The nanobody covered a mostly helical surface of the bacterial protein KorC, where small and aliphatic side chains lie among polar and acidic ones. Every structure and binding outcome described here was computed, and none was measured.

KorC sequence: MSENNTEVIRGLIEAGTFNGYTLVNGEDWQKPTPQEIELVRALIPMTDIQLANRLDVDERTIRKWKSGQTRMVYTTWCCLCWLAGLGMPLDKIISG

Starting nanobody: QVQLVETGGGLVQPGGSLRLSCTASGFTFDDSLMTWYRQAPGKQRELVAVIHNPEIIFNYTDSVRGRFTISRDNTKNMVYLQMNSLKPEDTAVYYCNVAKYDSWGQGTQVTVSS

Backbone model:
């Protein structure tokens, strides 16, 4: 996990500009907005081509996530969070 | 290569103001997430403010909220931190950071003392 990236996202959650329920197990998961996807993408030290190759998707798909033209699938989101050093949302269980 | 240069630090009295600047080069600035951090002697580095393009997103720690304002100028590849109503507790080295590359500038010293 990246301490820097985790601190940035925690700060944004505290400010009310990033929804913490995007970073939890699928049972409680709320879909990220295009802005939230863009923020997590900004934390991944890869070009769009490198990221597309790592995820086995077309580079256009990455741009479509940012614009909101393609919905974000939970498993893909988990991969993005992992690559951004934020940990794996699958492991985050909310009590209750 | 990524380069970040902070300027604008100095010595001010409590209640004073300073404007910090960060000049960035060596990466695509338009889609970067830019951050100001500060580190006081003997303390861990602290997040101060965050800004992102194309949407402007601000995050301020409680200790600076309402006193500090982050902004950016994409035509000049610059990020700014306007610091008002400065307190001795704001004394620190202030760093500009590009989260994506975990890249840091040399920092600029801000000292608030009577």
């Amino acid at each position: 996990m990246s301490e820097n990236n985790t601190e940035v996202i925690r700060g944004l959650i505290e400010a009310g500009t990033f929804n913490g329920y995007t970073l939890v197990n699928g049972e409680d998961w709320q879909k990220p907005t295009p802005q939230e996807i863009e923020l997590v993408r900004a934390l991944i030290p890869m070009t769009d081509i490198q990221l597309a190759n790592r995820l086995d998707v077309d580079e256009r798909t990455i741009r479509k996530w940012k614009s909101g033209q393609t919905r974000m699938v939970y498993t893909t989101w988990c991969c993005l969070c992992w690559l951004a050093g934020l940990g794996m949302p699958l492991d985050k269980i909310i009590s209750g | 290569q990524v380069q970040l240069v902070e300027t604008g630090g100095g010595l001010v009295q409590p209640g004073g103001s300073l404007r910090l600047s960060c000049t960035a080069s060596g990466f695509t600035f338009d889609d970067s997430l830019m951050t100001w951090y500060r580190q006081a002697p003997g303390k861990q580095r602290e997040l101060v403010a965050v800004i992102h393009n194309p949407e402007i997103i601000f995050n301020y720690t409680d200790s600076v909220r309402g006193r500090f304002t982050i902004s950016r100028d994409n035509t000049k590849n610059m990020v700014y931190l306007q610091m008002n109503s400065l307190k001795p507790e704001d004394t620190a080295v202030y760093y500009c950071n590009v989260a994506k590359y975990d890249s840091w500038g040399q920092g600029t010293q801000v000292t608030v003392s009577s």

Residues are numbered sequentially along each chain, not by an antibody scheme. Initially, the binder's framework L47 rested on KorC's G11, V50 in CDR2 on V8 and L12, H52 on E38, L39 and A42, and K100 in CDR3 on P45. Mutations always refer to the binder.

## Round 1: Positions 31, 33 and 53

Together, D31->E, L33->F and N53->R lowered predicted affinity. In CDR1, D31 had grazed KorC's A42, and L33 its V8, L39 and A42; N53 in CDR2 had brushed E38. The variant had no reliable pose. All three replacements were larger, so crowding was one possible cause.

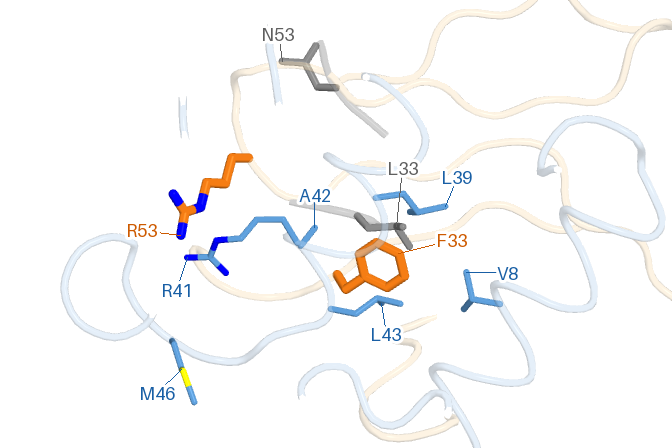
L33->F and N53->R near KorC's V8, L39 and A42, with old side chains gray, new ones orange and target residues blue. The close-ups each come from a single predicted structure, whose polar contacts are dashed; some don't hold up in repeat predictions, and the text doesn't count them.

## Round 2: Position 59

N59->W in CDR2 was predicted to be deleterious. The asparagine had only skimmed KorC's A15, and with tryptophan the binder could not be placed confidently. This edge of the site may have little room for a large ring.

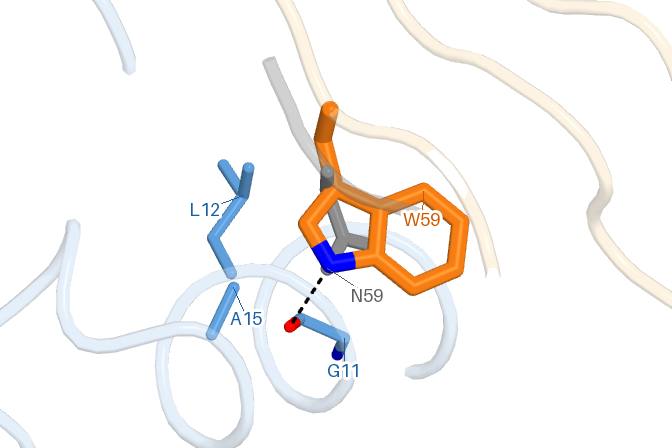
N59->W beside KorC's G11, L12 and A15.

## Round 3: Position 55

E55->I in CDR2 left predicted affinity essentially unchanged. Neither side chain made lasting contact with KorC, which probably explains why removing a charge mattered so little. The starting design remained the current lead.

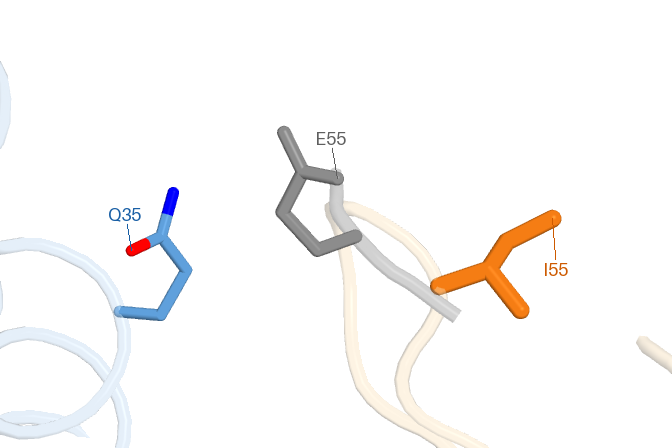
E55->I with KorC's Q35.

## Round 4: Positions 33 and 102

Predicted affinity fell with L33->P and D102->S. L33 had lightly touched KorC's V8, L39 and A42, and D102 in CDR3 its N4, but no credible pose remained. Proline removes a backbone hydrogen-bond donor and may have distorted CDR1, though its effect was not isolated.

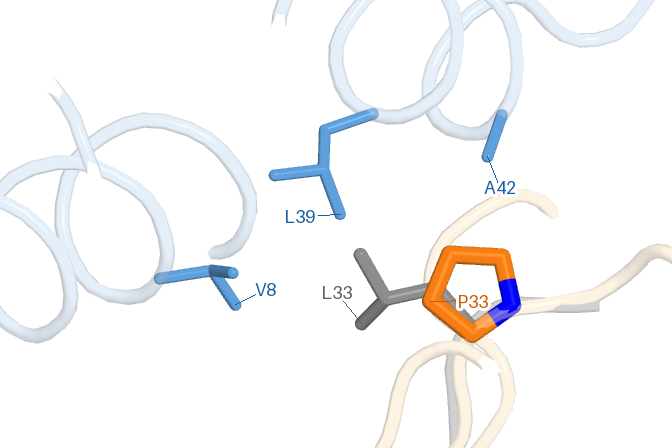
L33->P, laid onto the earlier pose, near KorC's V8, L39 and A42.

## Round 5: Positions 33 and 102

The pair L33->I and D102->N was predicted to be neutral. I33 settled against KorC's L39, A42 and L43, where leucine's contact had been marginal, and N102 sat closer against N4. The fuller packing brought no clear gain, and neither mutation was kept.

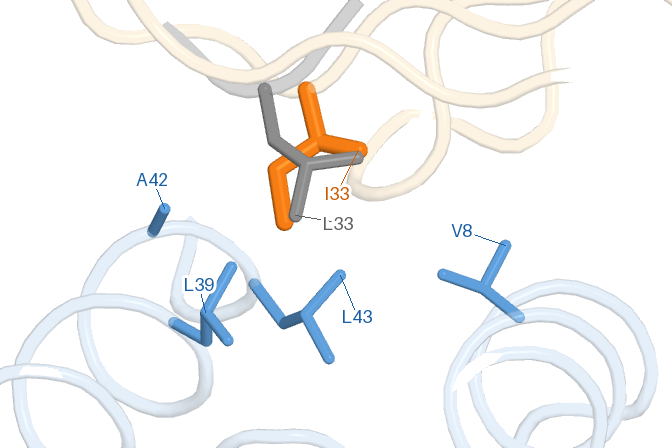
L33->I among KorC's V8, L39, A42 and L43.

## Round 6: Positions 50, 52 and 100

Combining V50->L, H52->Y and K100->F made little difference to predicted affinity. L50 kept KorC's L12 but lost V8, while Y52 kept E38 and A42 but lost L39. F100 stayed on P45 and added a backbone hydrogen bond to N5. Binder V98 and Y101 gained backbone hydrogen bonds to N4, and D102 a hydrogen bond to S2. These gains may have offset the lost packing, and the set was not adopted.

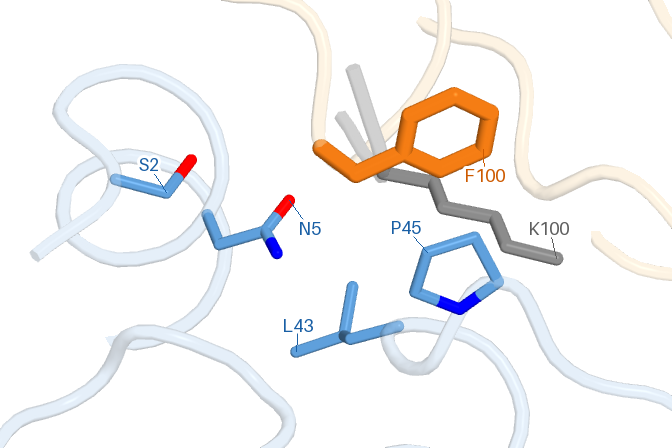
K100->F near KorC's S2, N5, L43 and P45, with the old binder laid onto the new pose.

## Round 7: Position 52

With H52->L alone, predicted affinity was higher. Histidine had lain against KorC's E38, L39 and A42; leucine packed on E38 and L39. Since it added no partners, the benefit may have come from matching a nonpolar side chain to L39 and the carbon stem of E38. This variant became the current lead.

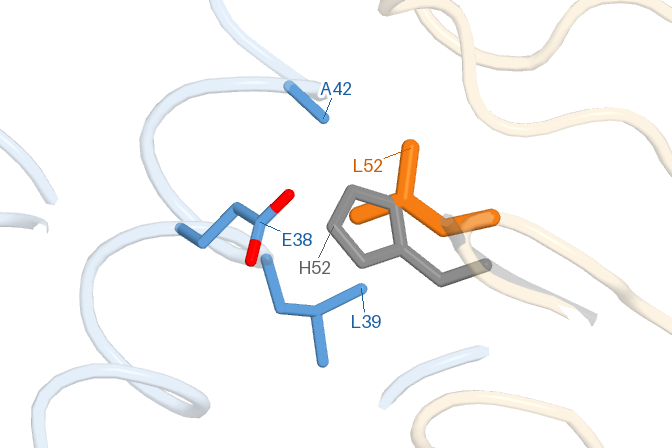
H52->L against KorC's E38, L39 and A42.

## Round 8: Positions 33, 50 and 97

L33->K, V50->A and N97->L were predicted to be strongly deleterious as a set. In the current lead, L33 packed on KorC's V8 and L39, V50 grazed V8 and L12, and N97 in CDR3 brushed N4. The variant found no dependable pose. Charge against a hydrophobic patch, a shortened side chain and a lost polar group could each have contributed.

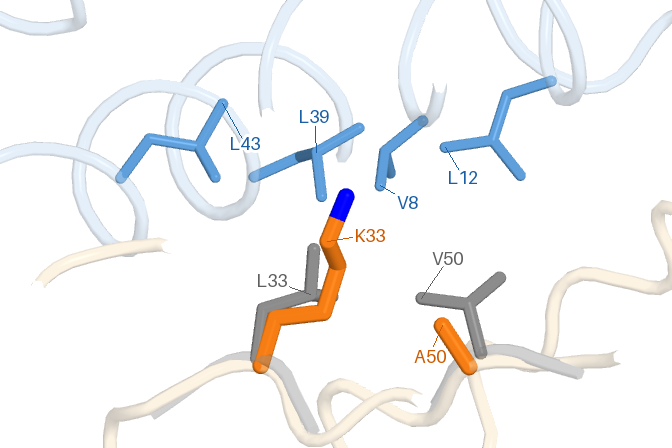
L33->K and V50->A, laid onto the earlier pose, near KorC's V8, L12, L39 and L43.

## Round 9: Position 99

A99->P in CDR3 raised predicted affinity. Alanine had made glancing contact with KorC's N5 and L43, whereas proline packed on V8. Its ring plausibly supplied a compact nonpolar surface while stiffening the loop. The mutation joined H52->L in the current lead.

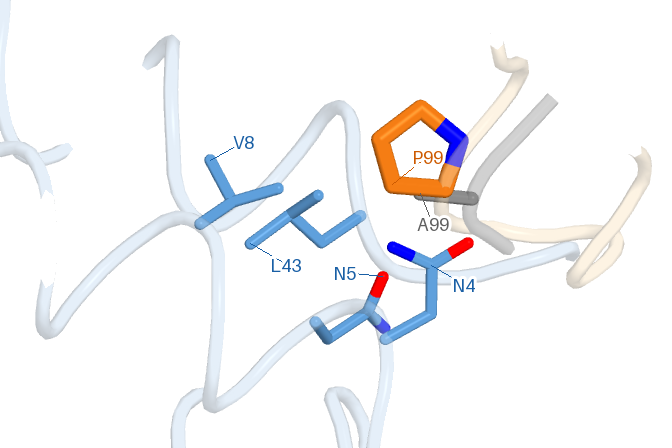
A99->P near KorC's N4, N5, V8 and L43.

## Round 10: Positions 59, 101 and 103

Predicted affinity dropped sharply with N59->R, Y101->W and S103->T. R59 packed on KorC's A15 and T17, where asparagine had merely skimmed A15. In CDR3, W101 lost tyrosine's light touch on P45, and position 103 stayed clear of the target. These small shifts did not explain so large a loss.

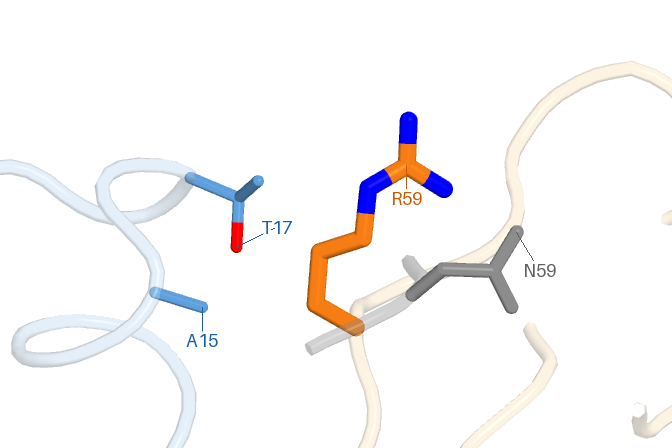
N59->R beside KorC's A15 and T17.

## Round 11: Positions 33 and 56

L33->I with I56->L was predicted to be beneficial. Position 33 extended its packing from KorC's L39 to A42 and L43, and position 56 in CDR2 from Q35 to L39, although binder L47 lost V8 and G11. Better coverage around L39 was a likely reason. L33->I had been part of a neutral pair earlier, so neither mutation could take sole credit. Both were carried forward.

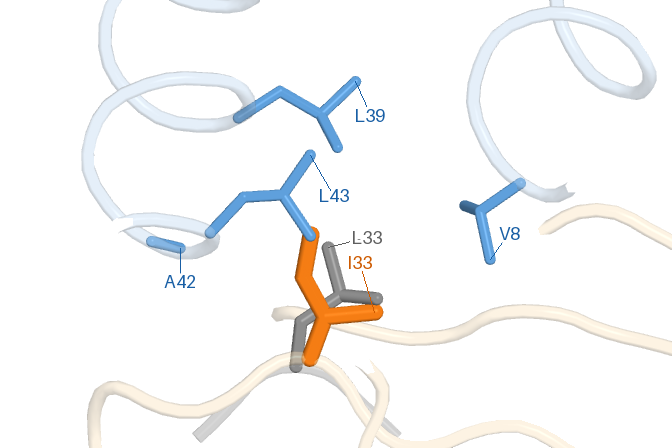
L33->I facing KorC's V8, L39, A42 and L43.

## Round 12: Position 52

After L52->I, predicted affinity was much lower. Leucine had packed on KorC's E38 and A42 in the current lead; isoleucine met L39 instead. Binder F58 gained Q35, but I33 lost L39, and K100 lost both L43 and its backbone hydrogen bond to N5. Branching nearer the backbone may have shifted the whole interface, suggesting that shape mattered as well as hydrophobicity.

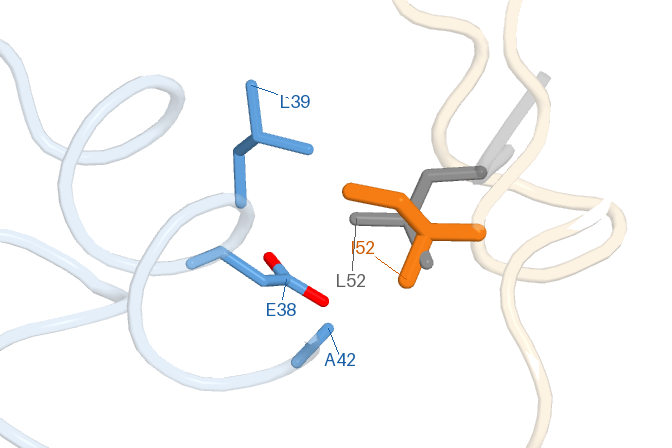
L52->I near KorC's E38, L39 and A42.

## Round 13: Positions 31 and 33

D31->I plus I33->R brought a steep fall in predicted affinity. D31 had only brushed KorC's A42, while I33 had covered L39, A42 and L43. No trustworthy pose emerged. Arginine would put charge against that hydrophobic patch, a plausible cause, although position 31 changed too.

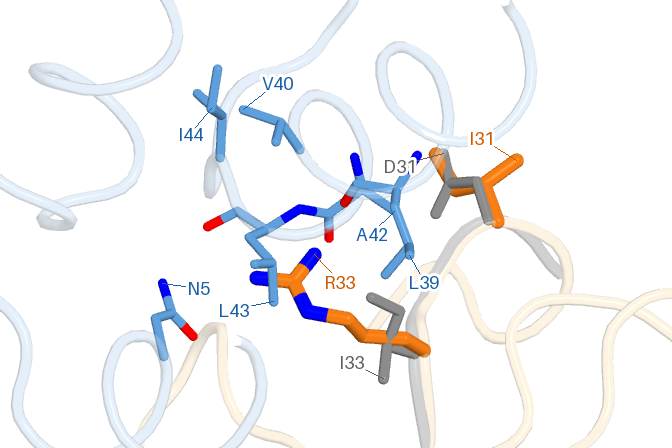
I33->R and D31->I, laid onto the earlier pose, near KorC's L39, A42 and L43.

## Round 14: Positions 31, 53 and 101

The combination of D31->G, N53->F and Y101->P was predicted to be highly deleterious. D31 had grazed KorC's A42, N53 had hydrogen-bonded to E38, and Y101 had packed on P45; the variant's pose was uncertain. Phenylalanine cannot make that side-chain hydrogen bond, and glycine and proline could each have reshaped a loop.

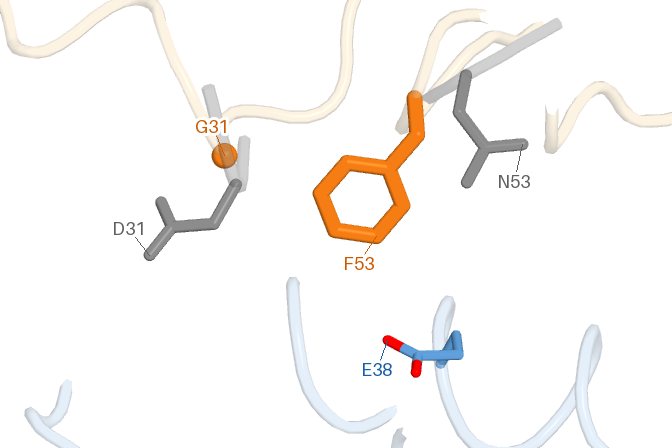
N53->F and D31->G with KorC's E38.

## Round 15: Position 100

K100->M reduced predicted affinity substantially. Lysine had packed on KorC's L43 and made a backbone hydrogen bond to N5, while methionine packed on P45 instead. Binder Y101 lost P45, though L47 regained V8 and D102 hydrogen-bonded to N4. CDR3 had probably been reseated. Phenylalanine had made the N5 bond in round 6, so that bond did not require lysine itself.

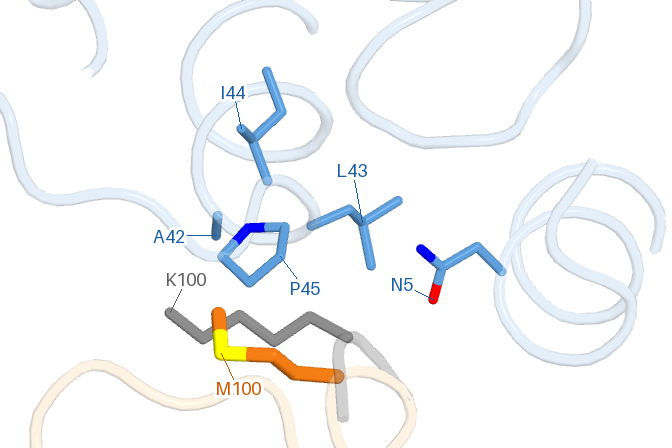
K100->M near KorC's N5, L43 and P45.

## Round 16: Positions 31 and 99

Predicted affinity was far lower with D31->Y and P99->Y. D31 had lain at the fringe of KorC's A42, and P99 snugly against N4 and V8. The variant could not be positioned with confidence. Tyrosine may have been too bulky for proline's place, but the mutations were not tested separately.

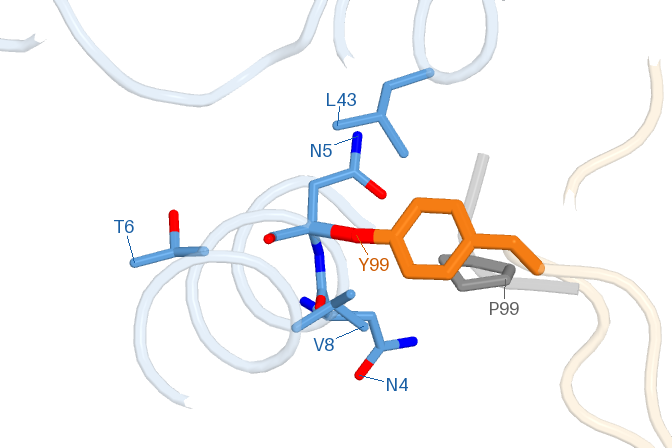
P99->Y near KorC's N4, N5, V8 and L43.

## Round 17: Positions 28, 53 and 57

T28->D, N53->D and I57->S together gave higher predicted affinity. Positions 28 in CDR1 and 57 in CDR2 made no sustained target contact before or after. D53 replaced a hydrogen bond to KorC's E38 with a nearby like charge, which is normally unfavorable. The contacts therefore did not explain the gain, and all three mutations were kept.

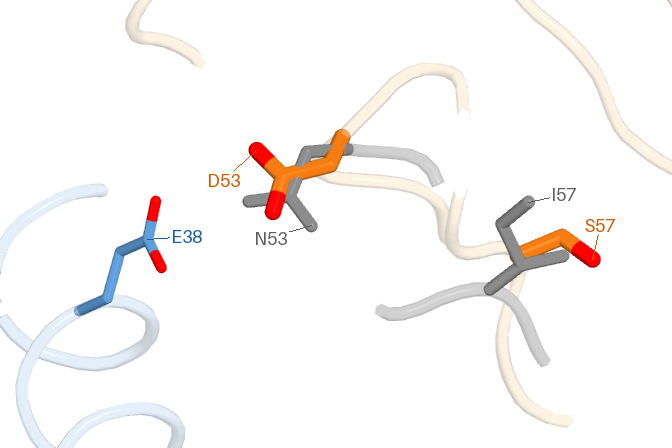
N53->D and I57->S with KorC's E38.

## What KorC wants from a binder

The best design carried T28->D, L33->I, H52->L, N53->D, I56->L, I57->S and A99->P. Its modelled interface was confident, and its predicted affinity was far higher than at the start.

Final nanobody: QVQLVETGGGLVQPGGSLRLSCTASGFDFDDSIMTWYRQAPGKQRELVAVILDPELSFNYTDSVRGRFTISRDNTKNMVYLQMNSLKPEDTAVYYCNVPKYDSWGQGTQVTVSS

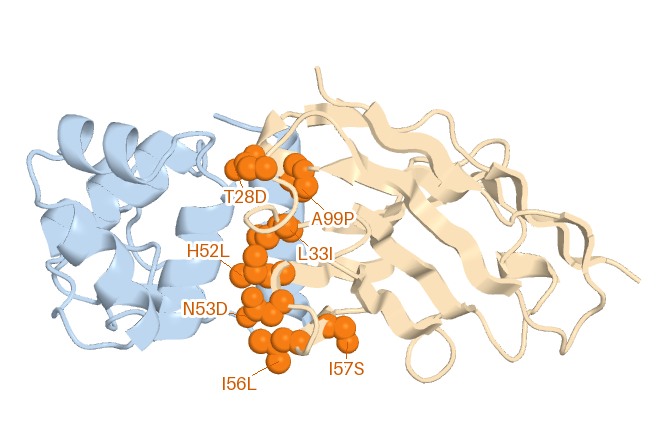
The final complex, with KorC pale blue, the binder pale orange and side chains that differ from the start as orange spheres.

The predictions favored well-fitted aliphatic side chains around KorC's L39: isoleucine at binder position 33, also reaching A42 and L43; leucine at 52, spanning E38 to A42; and leucine at 56, against Q35. Binder F58 bridged L12, T17, Q35 and L39, while L47, V50 and a compact proline at 99 covered V8.

Polar groups served KorC's N-terminal helix, with binder Y37 hydrogen-bonding to N4 and E7, and N97 to N4. Lysine was preferred to methionine at 100, where it packed on L43 and, alongside Y101, on P45, with a backbone hydrogen bond to N5.

The predictions argued most directly against isoleucine at 52, methionine at 100 and tryptophan at 59. Charge, proline or a large ring at 33, bulk at 53 or 99, and replacement of D31 or Y101 also warrant caution, although these appeared only in combinations.